The binder in this study covers a patch of strands and adjoining loops on a quercetin dioxygenase-like cupin family protein from Roseobacteraceae. The patch mixes hydrophobic side chains with charged ones, and the binder is a nanobody (VHH) that meets it with all three CDR loops and part of its framework.

Target sequence: MTGAVVHIREADTRLDAWDDPARGRVNFRTLVDAEHGPSASIVQGIVEMRAGQVERRHHHDRPETGYVIEGEGFLLAGPDRVAIGAGDAVFVPAGLIHGWSAPDGPMRVLFTFAADRLSDVPYHWENA

Starting nanobody: EVQLVESGGGLVQAGGSLRLSCVASGIIDEYSVLAWYRQPPGNERDWVATIGRKVGNYADSVKGRFTVSRDNAKNTLYLQMNSLEPEDTATYYCWDTFRNIWGQGTLVTVSS

Here is the predicted structure of the unmutated complex.
Amino acid sequence: MTGAVVHIREADTRLDAWDDPARGRVNFRTLVDAEHGPSASIVQGIVEMRAGQVERRHHHDRPETGYVIEGEGFLLAGPDRVAIGAGDAVFVPAGLIHGWSAPDGPMRVLFTFAADRLSDVPYHWENA
Amino acid sequence: EVQLVESGGGLVQAGGSLRLSCVASGIIDEYSVLAWYRQPPGNERDWVATIGRKVGNYADSVKGRFTVSRDNAKNTLYLQMNSLEPEDTATYYCWDTFRNIWGQGTLVTVSS
Repeated sequence: MTGAVVHIREADTRLDAWDDPARGRVNFRTLVDAEHGPSASIVQGIVEMRAGQVERRHHHDRPETGYVIEGEGFLLAGPDRVAIGAGDAVFVPAGLIHGWSAPDGPMRVLFTFAADRLSDVPYHWENA
Repeated sequence: EVQLVESGGGLVQAGGSLRLSCVASGIIDEYSVLAWYRQPPGNERDWVATIGRKVGNYADSVKGRFTVSRDNAKNTLYLQMNSLEPEDTATYYCWDTFRNIWGQGTLVTVSS
């Protein structure tokens, strides 16, 4: 059986949301994973943040990459903020506490995980 | 340690207006995302509004009626509530999302 290239248009993907105090307010789309297509070992998605949104600090059991597609905001690196903007790439090692915020403007970030599906990636949220 | 204190709640007739304030006991980081949530009687807290440095975002149920703003010089977050409806009855809480600290809440009751 021969596999074929899978072509995903962002506009055809579902926009999901988190909206609760533990996680914050963010929108995201899963473009590639085993739940939304034939992927194995690769998750790719887009997080979308409007001005005044935050994804609260958390960590994962595996590394994550991000690439800022457009806009600007911050990577929350433990207790600190690191300014990021369009064209920037970030690498977040496994176990490192991080988050994302866009206090002034929209920011869209392509994210990746080494996993079969996004739902396999644990989120360990930092509590107060 | 920073504490948040809400005020400005009370009893108001439908169609009326209230302005809530949330004063911090210390400096609020200008890049902290701040929020208003509300808890209707017998329900969980619902998101109302969030503000970054200047731009606010609103739940659909309050869009066009509520305005969030902040005055960093006074370490104060505001919620201007207009065209109030009985469904707006709730305890309103402010939240510093970066420090993860909540105020104690202020009760708003909207009578029909």

Residues are numbered sequentially along each chain, not by an antibody scheme. Every structure and every effect on binding described here is computed by modelling, and none is measured. Each step makes one or more substitutions in the template, meaning the best design so far, and is compared with it.

Q: Step 1 makes V33→L in CDR1, where valine rests against the target's G52 and P103. What does one more carbon do?

A: The variant comes out far behind in the prediction. The model cannot place it on the target with confidence, so there are no new contacts to read. Leucine may reach too far for this spot as the starting design presents it.

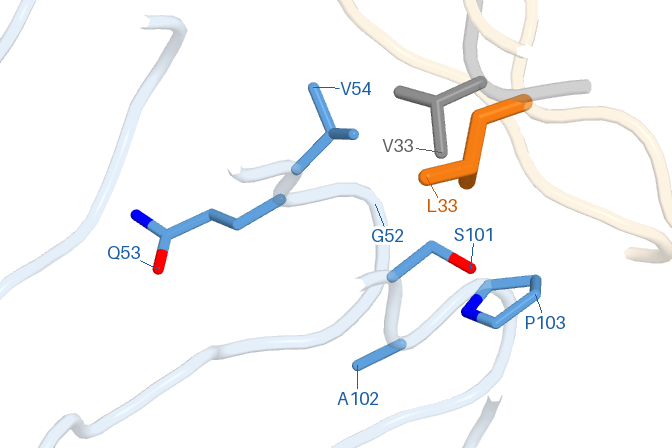
V33→L near target G52, V54 and P103, with the old side chain in gray, the new one in orange and target residues in blue. Throughout, dashed lines are the polar contacts of just the one model drawn; the discussion ignores those that don't recur across predictions.

Q: Step 2 moves to CDR3, where T97 touches the target's V54. How does T97→D fare?

A: It comes out ahead in the prediction and becomes the template. D97 stays against V54, reaches the target's L76, and hydrogen bonds to S101 and, through backbone, to R57. Elsewhere, the binder's T50 gains a hydrogen bond to the backbone of target G52, while its W95 trades P21 for V54. The carboxylate, a good hydrogen bond acceptor, probably helps anchor CDR3.

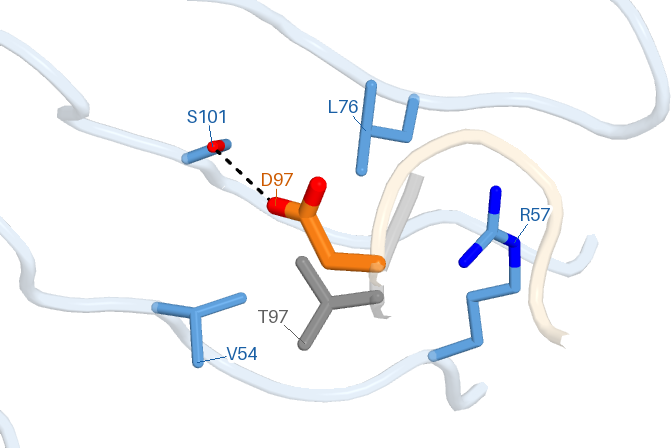
T97→D with target V54, R57, L76 and S101, the old binder overlaid on the new pose.

Q: With D97 in place, the binder's V33 touches target V54 as well as G52 and P103. What happens when step 3 repeats V33→L?

A: Again the prediction puts it far behind, with no dependable placement. The change in CDR3 does not appear to have made room for leucine.

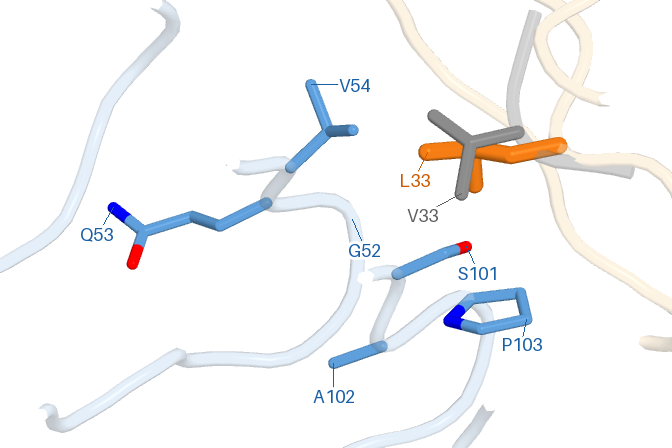
V33→L among target G52, Q53, V54 and P103.

Q: The binder has a G52 of its own, in CDR2, which only grazes the target's G52 and P103. What comes of G52→T in step 4?

A: This variant lands well behind the template in the prediction. The threonine touches target P103 and hydrogen bonds to its backbone, but its neighbours pay. The binder's R53 loses its backbone bond to P103, T50 loses its bond to target G52, and V55 leaves A51. A branched side chain in place of glycine probably pushes the loop out of position.

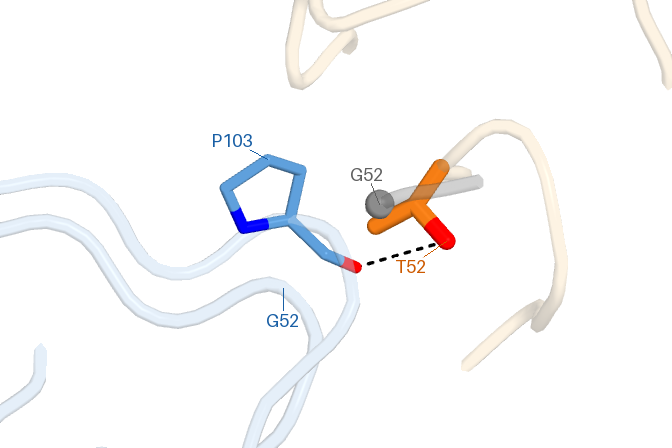
The binder's G52→T beside target G52 and P103.

Q: Further along CDR2, V55 leans on the target's A51. What does V55→G do in step 5?

A: In the prediction it falls far behind, and no reliable complex emerges. Glycine removes a hydrophobic contact and frees the backbone, either of which could unsettle CDR2.

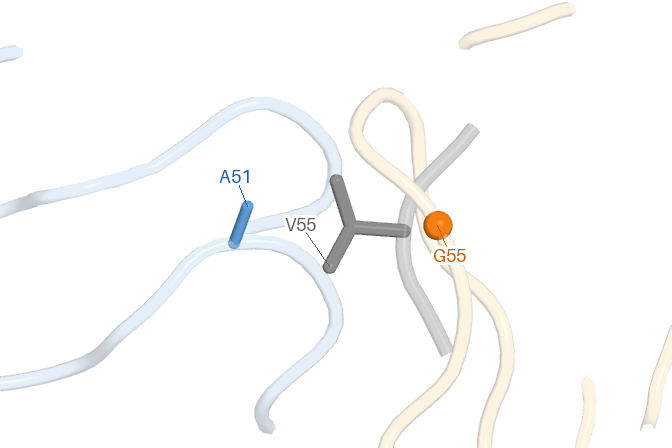
V55→G near target A51, the variant overlaid on the template's pose.

Q: Step 6 combines Y31→E, R53→G, Y58→F and D97→H. Y31 touches target F74 and P103, and R53 has a backbone bond to P103 and a salt bridge to D104. Y58 has a backbone bond to R25, and D97 engages V54, L76, R57 and S101. How does the set perform?

A: The set comes out a long way behind in the prediction, with its position on the target uncertain. All three CDRs change together, so no single substitution can be blamed, though losing the R53 salt bridge and the D97 carboxylate are plausible costs.

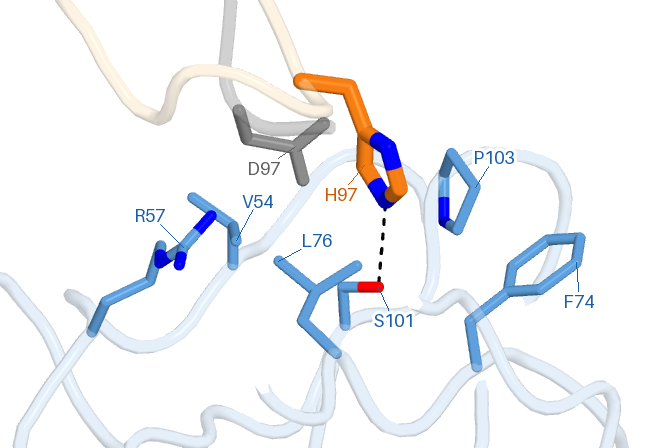
D97→H, one of this step's substitutions, with target V54, R57, L76 and S101.

Q: G56 in the binder's CDR2 has no lasting contact with the target. Does G56→A, in step 7, make a difference?

A: It comes out behind in the prediction. Alanine makes no lasting contact either, yet the hydrogen bonds from the binder's T50 to target G52 and from R53 to P103 disappear, and Y31 leaves P103. The binder's R45 picks up P21 and its N100 bonds to R56. The effect is presumably indirect, through the shape of the loop.

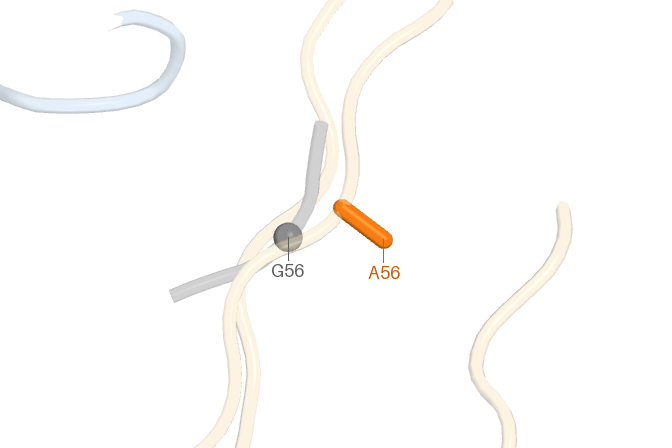
G56→A, with no target residue near enough to be drawn.

Q: Step 8 pairs Y31→K in CDR1 with A59→L in CDR2. The tyrosine lies against target F74 and P103, while the alanine just brushes R25. What is the result?

A: The pair moves ahead in the prediction, and both substitutions enter the template. K31 keeps the F74 contact and adds a backbone hydrogen bond to target R81, while L59 has no regular partner. The binder's Y37 now meets R56, and its K63 no longer sits near the like-charged R25. The new bond and the eased repulsion may both help, but the credit cannot be divided between the substitutions.

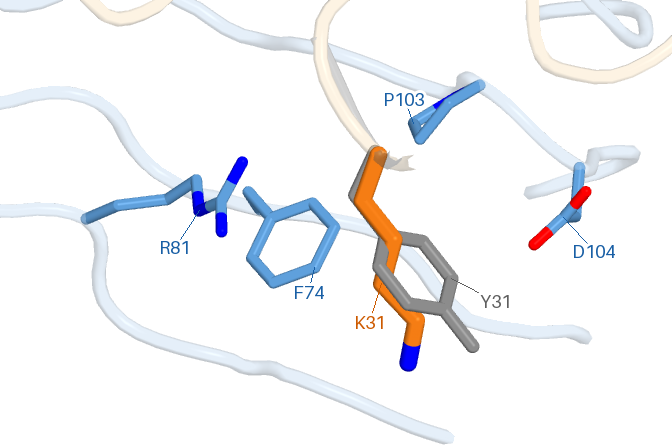
Y31→K with target F74, R81, P103 and D104.

Q: Step 9 tries V33→I and D97→K. The valine touches target G52, V54 and P103, and the aspartate touches V54 and L76 and bonds to R57 and S101. Where does this leave the design?

A: Far behind in the prediction, and without a trustworthy docked position. Lysine reverses the charge in a region bordered by target arginines, and isoleucine adds bulk at position 33. Either could be responsible.

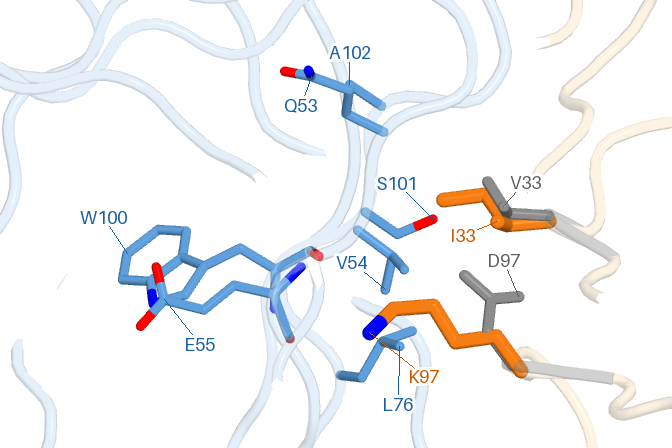
V33→I and D97→K near target Q53, V54, L76 and S101, the variant overlaid on the template's pose.

Q: Step 10 puts V33→L into the template that carries K31 and L59, with valine still against target G52, V54 and P103. How does leucine do here?

A: It trails by a wide margin in the prediction, although this time a complex can be read. L33 touches G52 and P103 but not V54. The binder's D97 gains a salt bridge to R57 and its R53 a backbone bond to D104, but target R81 loses both its salt bridge with D29 and its bond with K31. In this setting, leucine seems to shift CDR1 away from R81.

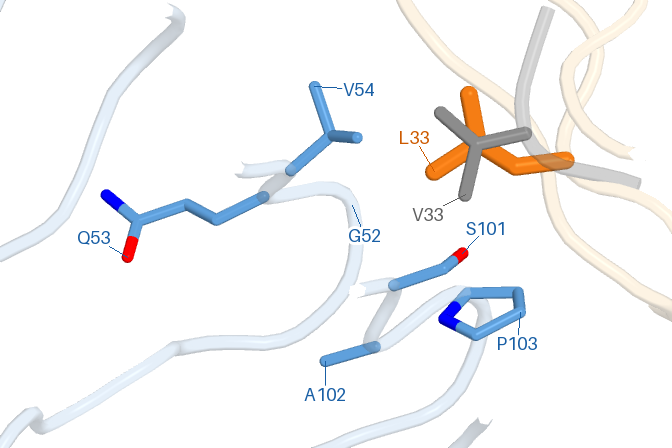
V33→L beside target G52, V54, S101 and P103.

Q: The binder's K31 touches target F74 and has a backbone bond to R81. What follows from reversing its charge with K31→D in step 11?

A: The prediction places it behind the template. D31 still touches F74, but the bond to R81 is gone. An aspartate might be expected to pair with that arginine, yet no salt bridge appears, so the lost bond may go uncompensated.

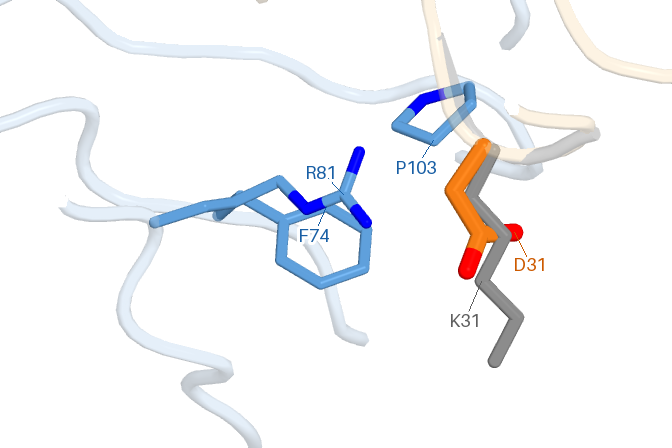
K31→D with target F74, R81 and P103.

Q: Step 12 makes V55→M and D97→M. The valine contacts target A51, and the aspartate contacts V54, L76, R57 and S101. What do two methionines bring?

A: They leave the design far behind in the prediction, with no settled binding mode. Methionine could suit V54 and L76, but it is a poor substitute for a carboxylate as a partner for S101. The change at position 55 may contribute too.

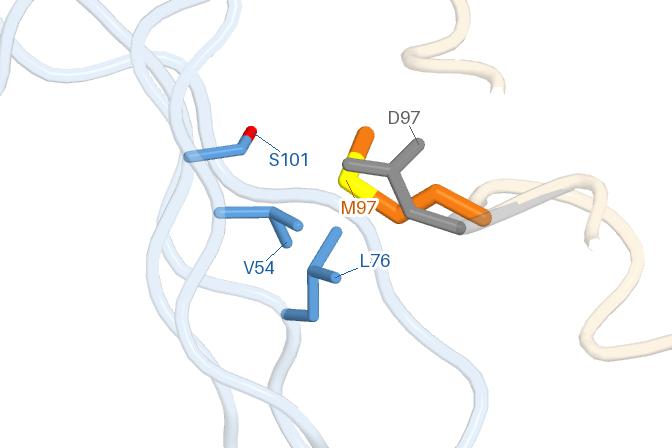
D97→M, one of this step's substitutions, with target V54, L76 and S101.

Q: In CDR2, T50 hydrogen bonds to the backbone of target G52. How does T50→H compare in step 13?

A: It comes out about level in the prediction, and the template keeps threonine. The histidine gives up that bond and lies against target V54 instead. The binder's W47 moves from R25 to G24, and its D60 loses a salt bridge to R25. The new packing perhaps offsets the polar contacts lost.

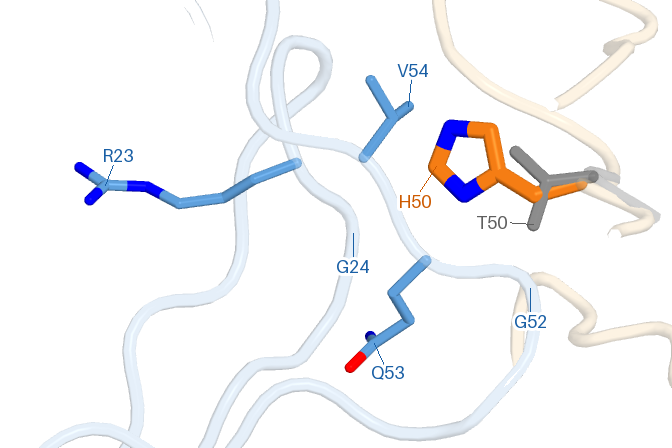
T50→H with target R23, G24, G52, Q53 and V54.

Q: Step 14 returns to G56→A in the present template, where the binder's glycine still has no regular target partner. What happens?

A: As before, it finishes behind in the prediction. The alanine stays clear of the target, and the contacts offer no explanation for the drop.

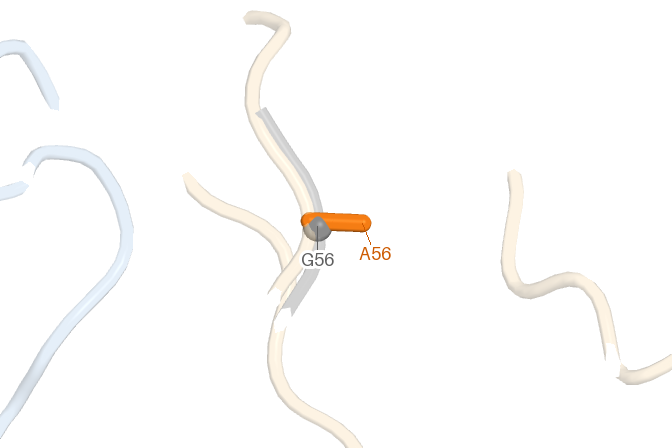
G56→A, with no target residue within drawing range.

Q: Step 15 joins K31→D, V33→L and G56→A with R99→Y in CDR3. K31 engages target F74 and R81, and V33 touches G52, V54 and P103, while neither G56 nor R99 has a lasting contact. What is the combined effect?

A: The combination comes out ahead in the prediction, and all four substitutions pass into the template. L33 now fits against target G52, Q53, V54 and P103. D31 keeps F74, A56 remains out of contact, and Y99 only skims N127. The binder's R53 and K54 gain backbone bonds to D104 and its D29 presses against R81, while T50 loses its bond to G52.

Three of these substitutions fell behind when made singly, so their effects evidently depend on their surroundings. Removing R99 might ease repulsion from this arginine-rich surface, or the loops may settle differently together. R99→Y is not tested alone, so it cannot be given the credit.

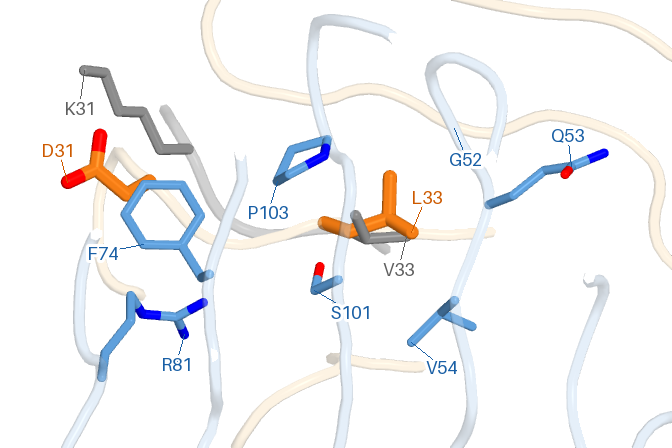
V33→L and K31→D with target G52, Q53, V54, F74, R81 and P103.

Q: The binder's D97 now touches target L76, bonds to S101 and forms a salt bridge with R81, while Y99 skims N127. What do D97→S and Y99→L do in step 16?

A: They drop the design far behind in the prediction. S97 has only a backbone bond to R57, and L99 has no steady partner. The binder's F98 gains contact with F74 and R81, but L33 slips off Q53 and V54. Losing the carboxylate is a likely cause, though the paired change prevents certainty.

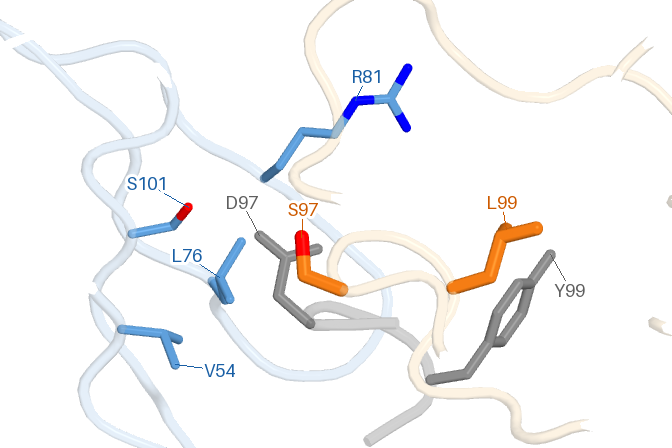
D97→S and Y99→L with target V54, L76, R81 and S101.

Q: Step 17 makes S32→E and L33→F in CDR1. The serine lightly touches target R81 and P103, and the leucine sits against G52, Q53, V54 and P103. How do the larger side chains fare?

A: This pair comes out far behind in the prediction, and the model finds no convincing placement. The ring may be too large for the space leucine fills, or glutamate may crowd the loop.

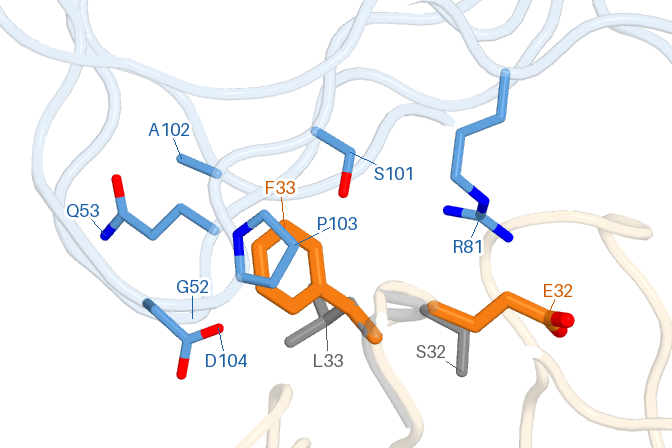
S32→E and L33→F near target G52, Q53, R81 and P103, the variant overlaid on the template's pose.

The best design overall is the template from step 15, which carries Y31→D, V33→L, G56→A, A59→L, T97→D and R99→Y relative to the start. It comes out far ahead of the starting nanobody in the prediction, with a confidently modelled interface.

Final nanobody: EVQLVESGGGLVQAGGSLRLSCVASGIIDEDSLLAWYRQPPGNERDWVATIGRKVANYLDSVKGRFTVSRDNAKNTLYLQMNSLEPEDTATYYCWDDFYNIWGQGTLVTVSS

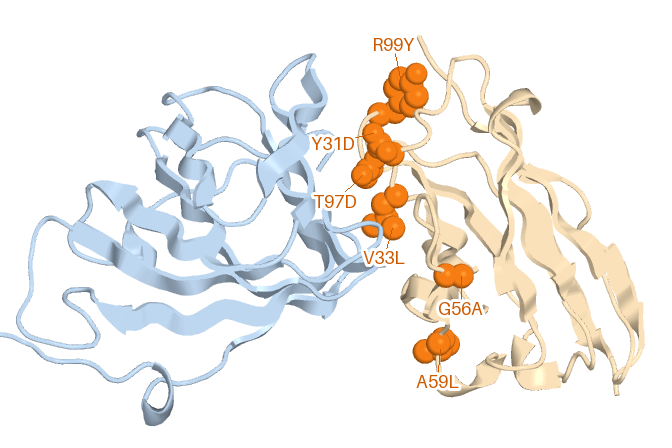
The whole final complex, with the target in pale blue, the binder in pale orange and the side chains that differ from the start as orange spheres.

For this target, the predictions favor aspartate at binder position 97, where it can reach target S101 and R81 while lying against L76. It is the only substitution that comes out ahead on its own, and every variant that replaces it falls far behind, though always with other changes present. The binder's D29 also pairs with R81, and position 31 touches F74 whether it is tyrosine, lysine or aspartate. Hydrophobic side chains at 95 and 98 cover target V54 and L76, N100 hydrogen bonds to R56 and E126, and the framework's W47 and W102 rest on R25 and P21.

At binder position 33, the predictions favor a modest aliphatic side chain against target G52, V54 and P103: valine, or leucine when the other step 15 substitutions accompany it. In CDR2 they favor glycine at 52 and valine at 55, in a loop close enough for backbone hydrogen bonds with target P103 or D104, while position 50 accepts threonine or histidine. They argue against threonine at 52, glycine at 55, giving up the acid at 97 and enlarging 32 and 33 together, and against introducing D31, L33 or A56 one at a time.